Scientist: The target is a bacterial Cro/CI family transcriptional regulator: MAISYNLLWKKLIDLGMSKTDMMRRANISTNVLARLSKGEPVSMDSMEKICKVLNCNIGDVMEFVTDEANGGKNA

The starting binder is a nanobody: QLQLVESGGGLVQAGGSLRLSCTASGSTSSSGWFRQGPGKEREFVAYIFTEDGSTYYADSVKGRFTISRDNAKNTLYLQMNSLKSEDTAVYYCAAHAAGSYGGGFVWGKGTRVTVSS

Backbone model:
Amino acid sequence: MAISYNLLWKKLIDLGMSKTDMMRRANISTNVLARLSKGEPVSMDSMEKICKVLNCNIGDVMEFVTDEANGGKNA
Amino acid sequence: QLQLVESGGGLVQAGGSLRLSCTASGSTSSSGWFRQGPGKEREFVAYIFTEDGSTYYADSVKGRFTISRDNAKNTLYLQMNSLKSEDTAVYYCAAHAAGSYGGGFVWGKGTRVTVSS
């Protein structure tokens, strides 16, 4: 079972928001942004900060996927 | 004001290929392609974040379309292979201006792609 943040990236795309703009607004570190881009775990505190900026809940930005489904990610 | 100009659209047979281009009048931080088919809402196709070069594709085009960018020319590309009639749409370039925050996308006028069977 793996983490996917594809929903987060789709939300940024829909909002016209860059990854850097999200990082700045959410007040998360460059290390946290790098982990998100790699599909790696981040703290729930970081997820809360992101969800506040995007005015959404965690289910709108992440999901758990099988390793087969995770293989469709291009980053 | 940032301006985007698309090119490369046209008529192509199913199974064929097209390459779309989008030239920006200024620097962009992130950009991508959207499309609107007949009677449909505009939908996401492909996107590239310039911060880390990561790319994202709609499931319907994954493996067939490739987004890329030439930063020196301020030009975004979409290579479309194995085209299907379902790919028929007006394709829009969209970009976020460099240094801009919270402003949403600047949109191009669109370029029409028609895939015949």
């Amino acid at each position: 079972m793996a983490i996917s943040y594809n929903l987060l990236w789709k939300k940024l795309i829909d909002l016209g928001m860059s990854k850097t703009d999200m990082m700045r607004r959410a007040n998360i570190s460059t290390n946290v942004l790098a982990r998100l881009s790699k599909g790696e775990p981040v703290s729930m505190d970081s997820m809360e900060k992101i969800c506040k900026v995007l005015n959404c809940n965690i289910g709108d930005v992440m999901e758990f996927v099988t390793d087969e489904a995770n293989g469709g990610k291009n980053a | 004001q940032l301006q985007l100009v698309e090119s490369g659209g046209g008529l192509v047979q199913a199974g064929g290929s097209l390459r779309l281009s989008c030239t920006a009048s200024g620097s962009t931080s992130s950009s991508g392609w959207f499309r609107q088919g007949p009677g449909k809402e505009r939908e996401f196709v492909a996107y590239i974040f310039t911060e880390d070069g990561s790319t994202y594709y709609a499931d319907s085009v994954k493996g067939r379309f490739t987004i890329s960018r030439d930063n020196a020319k301020n030009t975004l590309y979409l290579q479309m292979n194995s085209l299907k009639s379902e790919d028929t749409a007006v394709y829009y370039c969209a970009a976020h201006a460099a240094g801009s925050y919270g402003g949403g996308f600047v949109w191009g006028k669109g370029t029409r792609v028609t895939v015949s069977s």

How does it sit?

Colleague: All structures and outcomes here are computed, not measured. Numbering runs sequentially along each chain, without an antibody scheme. Binder Phe44, Tyr47, Phe49 and Phe105 gather around target Ile13. Binder Glu51, Asp52 and Ser54 meet target Lys19, while the binder's long third loop reaches target Gly16 and Asp21.

Scientist: How does editing binder tyrosine 56 to serine change affinity?

Colleague: The tyrosine hydrogen-bonds to target Trp9 and lies against it and Ala75. Predicted affinity falls. No reliable pose emerges, but serine is probably too short to replace the ring.

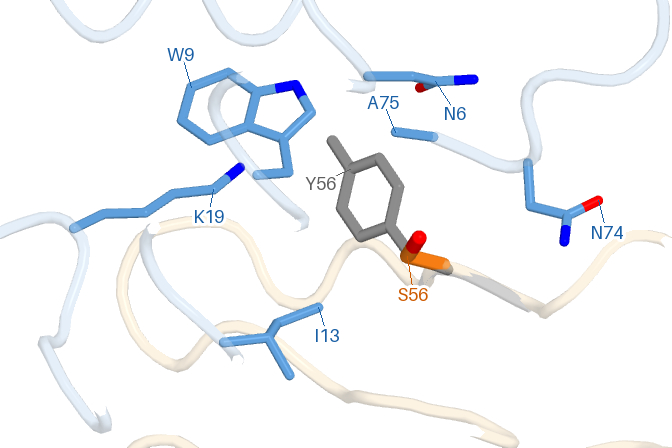
Tyrosine 56 to serine, overlaid on the earlier pose near target Trp9 and Ala75, with the old side chain gray, the new orange and target residues blue. Dashes in these pictures mark polar contacts in a single prediction; the discussion ignores those that don't recur across predictions.

Scientist: Suppose we change phenylalanine 49 to leucine and threonine 55 to glutamine?

Colleague: The phenylalanine touches target Leu12, Ile13 and Lys19; the threonine has no lasting contact. Binding is expected to weaken, and the pose is uncertain. Lost aromatic packing is plausible, though neither edit is isolated.

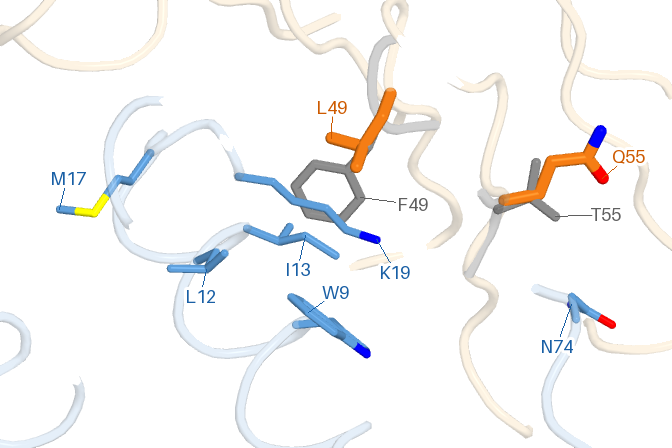
Phenylalanine 49 to leucine and threonine 55 to glutamine, overlaid on the earlier pose near target Leu12, Ile13 and Lys19.

Scientist: With serine 30 to lysine and glycine 104 to methionine, is binding tighter or looser?

Colleague: The serine has no steady partner, and the glycine grazes target Leu15 and Gly16. Looser, the prediction says, with no dependable pose to explain why.

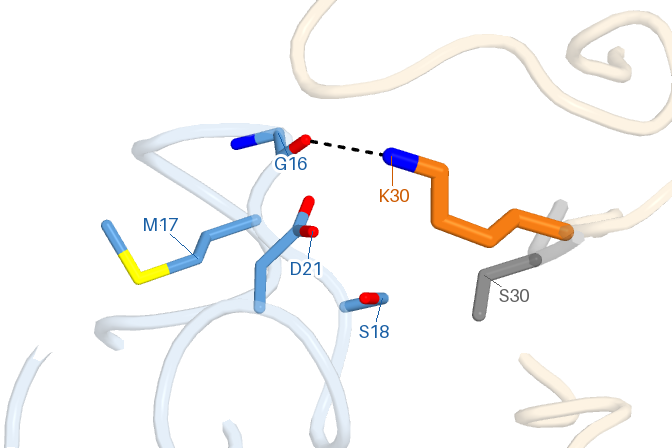
Serine 30 to lysine, near target Ser18 and Asp21.

Scientist: Do glutamate 51 to tyrosine and phenylalanine 105 to histidine favor binding or disfavor it?

Colleague: The glutamate hydrogen-bonds to target Ser18, Thr20 and the backbone of Lys19 and Thr20; the phenylalanine rests on target Ile13 and Gly16. The pair strongly favors predicted binding and becomes the working design. Binder Tyr51 lies along target Lys19, Thr20 and Leu33, while His105 keeps only target Gly16. Covering that leucine may outweigh the lost hydrogen bonds, though this variant cannot separate the edits.

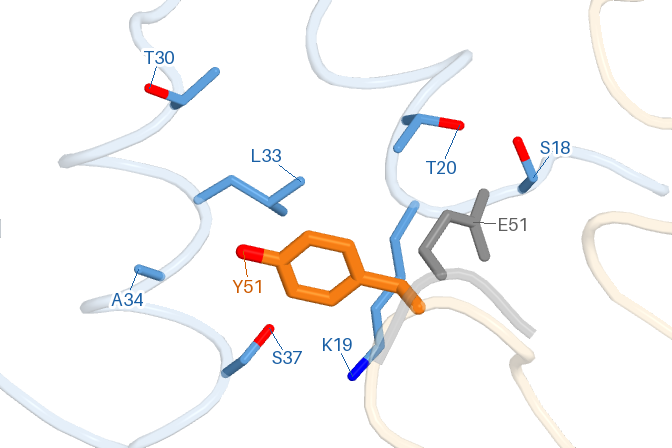
Glutamate 51 to tyrosine, near target Lys19, Thr20 and Leu33.

Scientist: Would you expect histidine 96 to asparagine to bind more strongly or more poorly?

Colleague: The histidine now leans on target Asp21. The variant is predicted to bind far more strongly and becomes the working design. Asparagine touches target Gly16 and hydrogen-bonds to Asp21, so its small amide probably fits that carboxylate better.

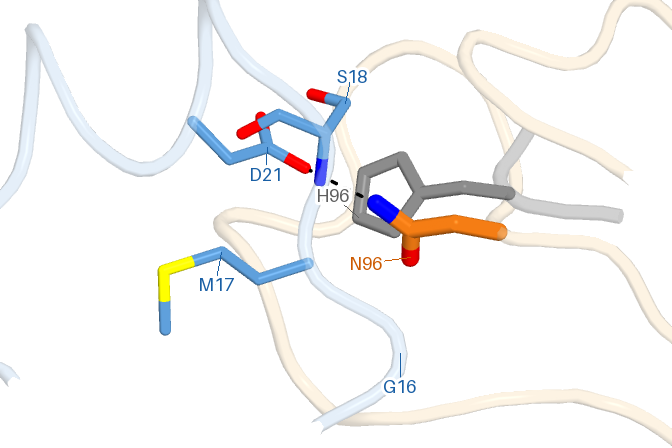
Histidine 96 to asparagine, near target Gly16 and Asp21.

Scientist: Is binding better or worse with tyrosine 47 to phenylalanine and tyrosine 101 to arginine?

Colleague: The first tyrosine contacts target Ile13, the second target Arg24 and Arg25. Computed binding is far worse. Phenylalanine keeps its contact, but the new arginine sits beside target Arg24, suggesting charge repulsion. Binder Asn96 also loses its bond to target Asp21.

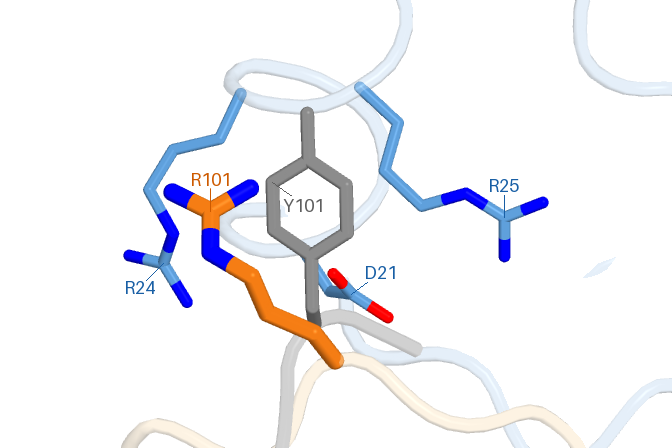
Tyrosine 101 to arginine, near target Arg24 and Arg25.

Scientist: How does tyrosine 47 to phenylalanine alone change affinity?

Colleague: This removes the hydroxyl from the ring against target Ile13. Predicted affinity drops, though less than with the pair. The ring still meets Ile13, but binder Tyr56 no longer does, so the hydroxyl may help organize neighboring packing.

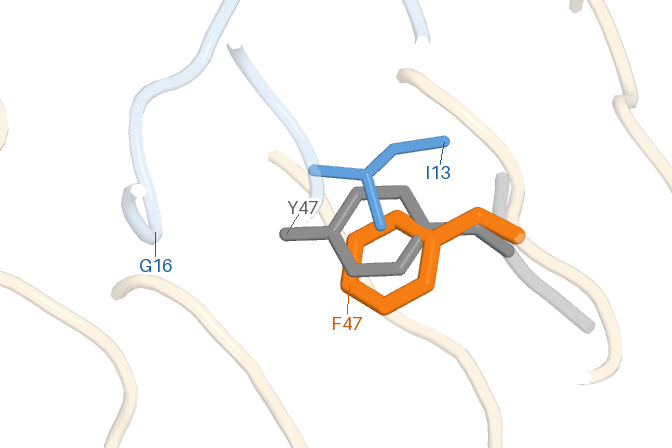
Tyrosine 47 to phenylalanine, near target Ile13 and Gly16.

Scientist: Suppose we introduce tyrosine 51 to aspartate with tyrosine 101 to arginine?

Colleague: The first ring covers target Lys19, Thr20 and Leu33, the second target Arg24 and Arg25. Modelled binding weakens greatly. Aspartate hydrogen-bonds around target Thr20 but misses Leu33, and arginine only brushes the target. Both losses of packing may contribute.

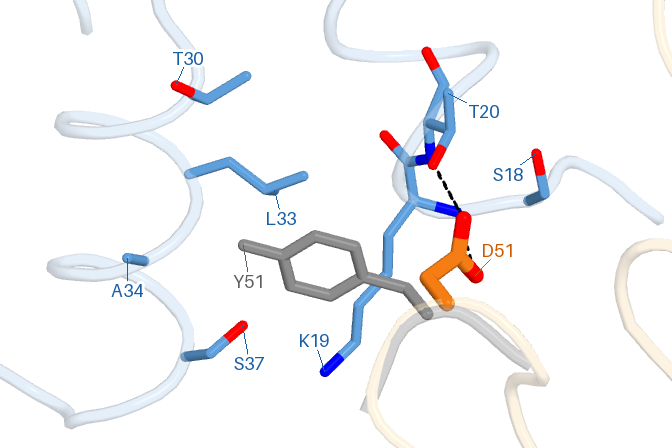
Tyrosine 51 to aspartate, near target Lys19, Thr20 and Leu33.

Scientist: Tighter or looser with tyrosine 47 to leucine and histidine 105 to serine?

Colleague: The old residues touch target Ile13 and Gly16, respectively. Much looser, by prediction, with no trustworthy pose. The smaller side chains may leave that patch poorly covered.

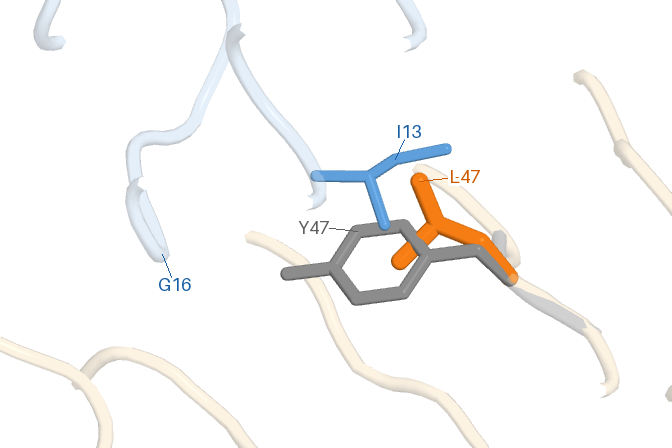
Tyrosine 47 to leucine, overlaid on the earlier pose near target Ile13 and Gly16.

Scientist: Does glycine 99 to aspartate favor binding or disfavor it?

Colleague: The glycine has no regular target contact. Neither, it seems: predicted binding is about the same, and the edit is not kept. Aspartate finds no partner either, which probably explains it.

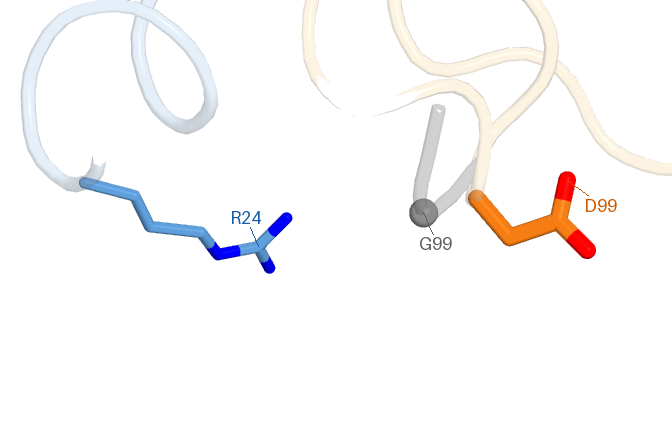
Glycine 99 to aspartate, with target Arg24.

Scientist: In your opinion, does tyrosine 51 to glutamate bind more poorly or more strongly?

Colleague: The tyrosine spans target Lys19, Thr20 and Leu33. Restoring glutamate gives far poorer predicted binding. Its original hydrogen bonds return, but the Leu33 contact goes. This isolates the tyrosine's value and suggests that nonpolar coverage matters more here than bonds from a charged group that must shed water.

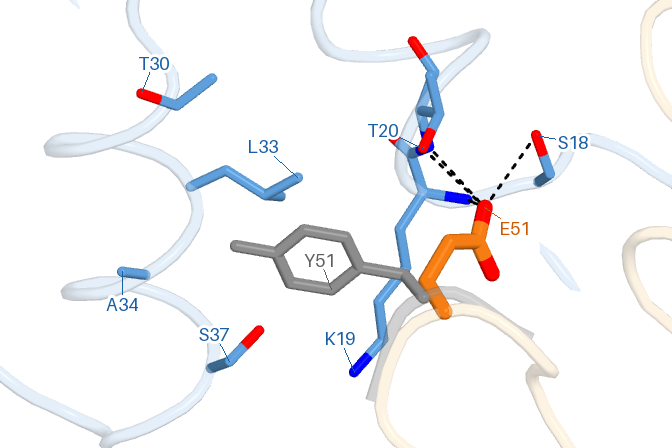
Tyrosine 51 to glutamate, near target Ser18, Thr20 and Leu33.

Scientist: Is asparagine 96 to tyrosine worse or better than the working design?

Colleague: The asparagine touches target Gly16 and bonds to Asp21. Far worse, in the prediction. Tyrosine keeps both contacts and adds target Met17 and Ser18, but binder Phe49, Tyr51 and Gly104 each lose an interaction. Its bulk probably disturbs the surrounding fit.

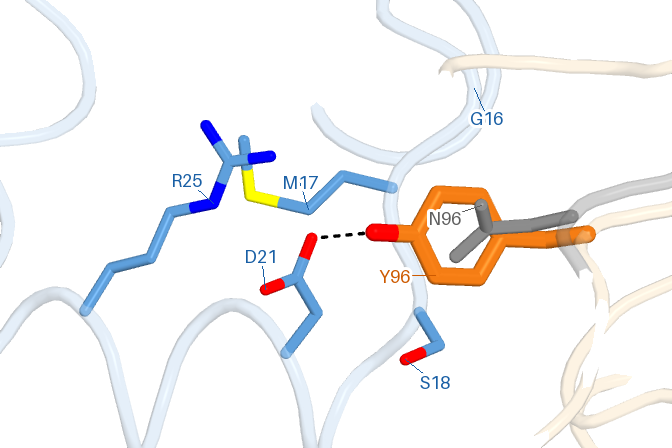
Asparagine 96 to tyrosine, near target Gly16, Met17, Ser18 and Asp21.

Scientist: How do tyrosine 101 to arginine and histidine 105 to phenylalanine change affinity?

Colleague: The tyrosine lies against target Arg24 and Arg25, the histidine against Gly16. Computed affinity falls sharply. Phenylalanine retains target Gly16, but arginine makes only glancing contact, and binder Asn96 loses its bond to target Asp21. That bond disappears in each variant with binder Arg101, which makes the arginine suspect, though it is not tested alone.

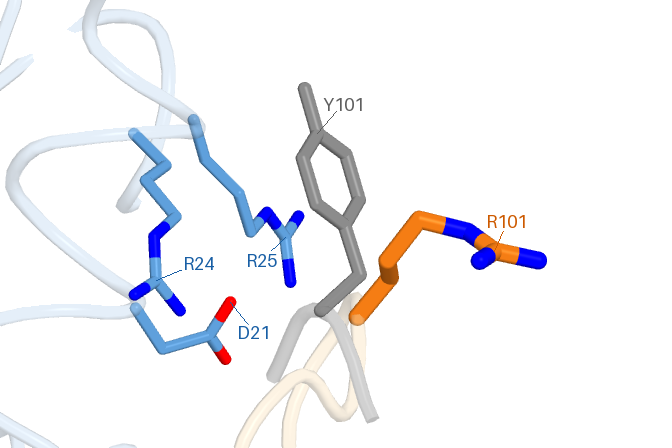
Tyrosine 101 to arginine, near target Asp21, Arg24 and Arg25.

Scientist: What would happen with aspartate 52 to tyrosine and tyrosine 56 to leucine?

Colleague: The aspartate forms a salt bridge with target Lys19, and the tyrosine rests on target Trp9 and Ile13. Binding is expected to weaken greatly. The pose is unresolved, but losing the charge pair, the ring or both could be responsible.

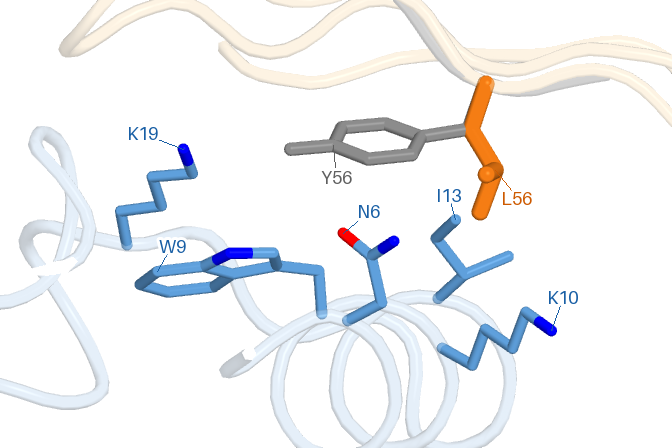
Tyrosine 56 to leucine, overlaid on the earlier pose near target Trp9 and Ile13.

Scientist: Does glycine 104 to proline make a tighter or looser binder?

Colleague: The glycine shares a backbone hydrogen bond with target Gly16. Much looser, as modelled. Proline makes no steady contact, and the pose shifts. Its rigid ring and missing amide hydrogen probably suit this backbone pairing poorly.

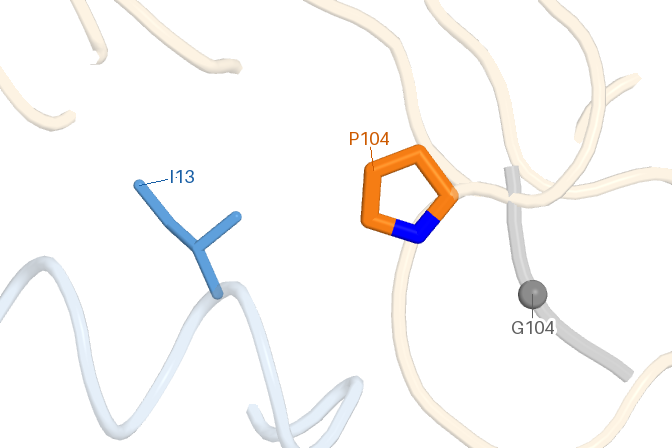
Glycine 104 to proline, with the old binder overlaid on the new pose and target Ile13 drawn.

Scientist: Do glycine 104 to leucine and histidine 105 to leucine favor binding or disfavor it?

Colleague: Both old residues engage target Gly16. The edits strongly disfavor predicted binding. Binder Leu105 keeps that contact, but Leu104 only skims the target, and the backbone bond passes to binder Gly103. Binder Asn96 loses its bond to target Asp21, perhaps because the loop adjusts to the added bulk.

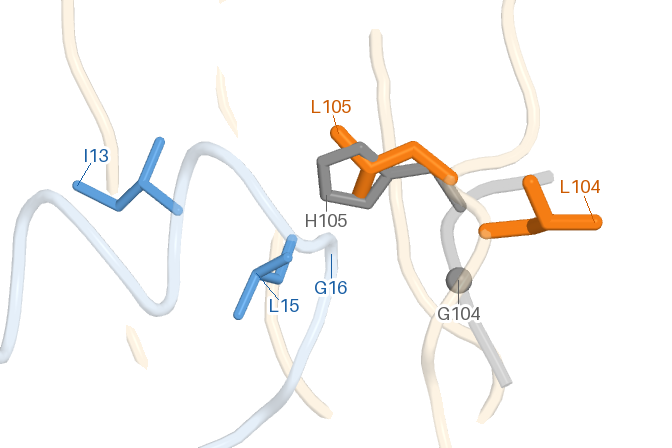
Glycine 104 to leucine and histidine 105 to leucine, near target Leu15 and Gly16.

Scientist: Would you expect stronger or poorer binding from tyrosine 47 to alanine with asparagine 96 to serine?

Colleague: The tyrosine covers target Ile13; the asparagine meets target Gly16 and Asp21. Predicted binding is far poorer, with no settled pose. Shortening both side chains plausibly weakens two anchors at once.

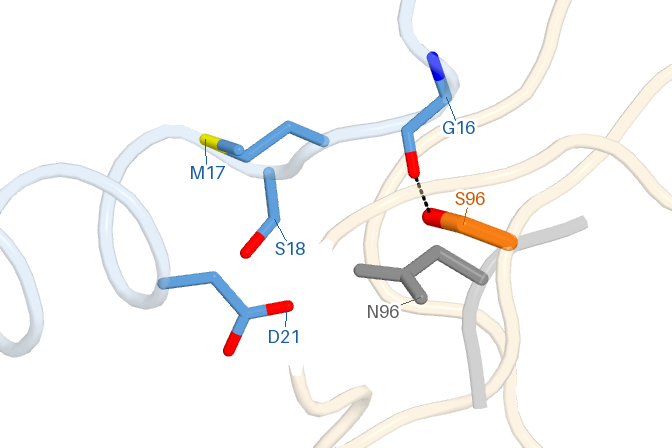
Asparagine 96 to serine, near target Gly16 and Asp21.

Scientist: Is serine 29 to threonine better or worse at binding?

Colleague: The serine lightly touches target Ser18 and Asp21. The predictions are comparable, so the working design stays. Threonine gains a hydrogen bond to target Ser18, while binder Asn96 trades its bond to target Asp21 for one to the Gly16 backbone. These changes may cancel.

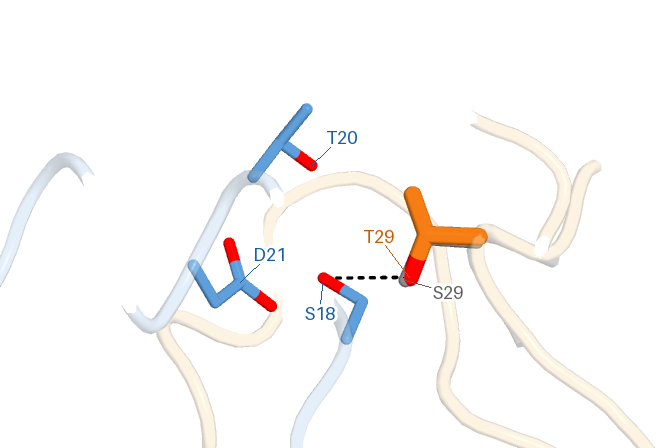
Serine 29 to threonine, near target Ser18 and Asp21.

Scientist: Which design is best overall?

Colleague: The one carrying glutamate 51 to tyrosine, histidine 96 to asparagine and phenylalanine 105 to histidine. It is predicted to bind far better than the start, with a confidently modelled interface: QLQLVESGGGLVQAGGSLRLSCTASGSTSSSGWFRQGPGKEREFVAYIFTYDGSTYYADSVKGRFTISRDNAKNTLYLQMNSLKSEDTAVYYCAANAAGSYGGGHVWGKGTRVTVSS

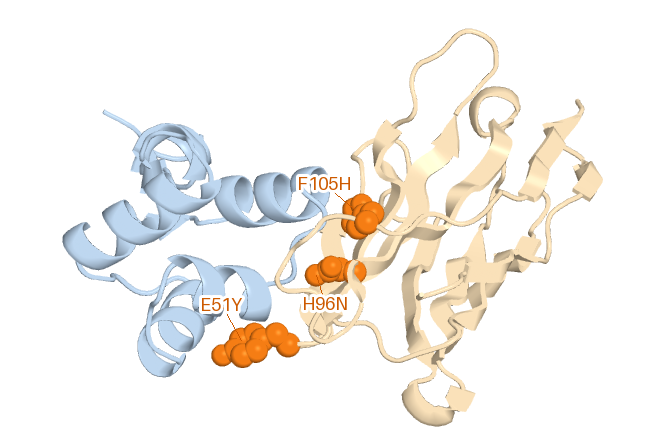
The final complex, with the target pale blue, the binder pale orange and side chains that differ from the start as orange spheres.

Scientist: What does this target want from a binder?

Colleague: The predictions favor aromatic rings around target Ile13, supplied by binder Phe44, Tyr47, Phe49 and Tyr56, with tyrosine preferred over phenylalanine at 47. They favor binder Tyr51 reaching target Leu33, and a compact amide, binder Asn96, beside target Asp21. Flexible binder Gly104 pairs with the backbone of target Gly16.

With less certainty, because they change only in paired edits, the predictions support binder Asp52 against target Lys19, binder Tyr101 against target Arg24 and Arg25, and binder His105 against target Gly16. In the binder, they argue against acids at 51, bulky rings at 96, arginine at 101, proline at 104 and shrinking the aromatic cluster.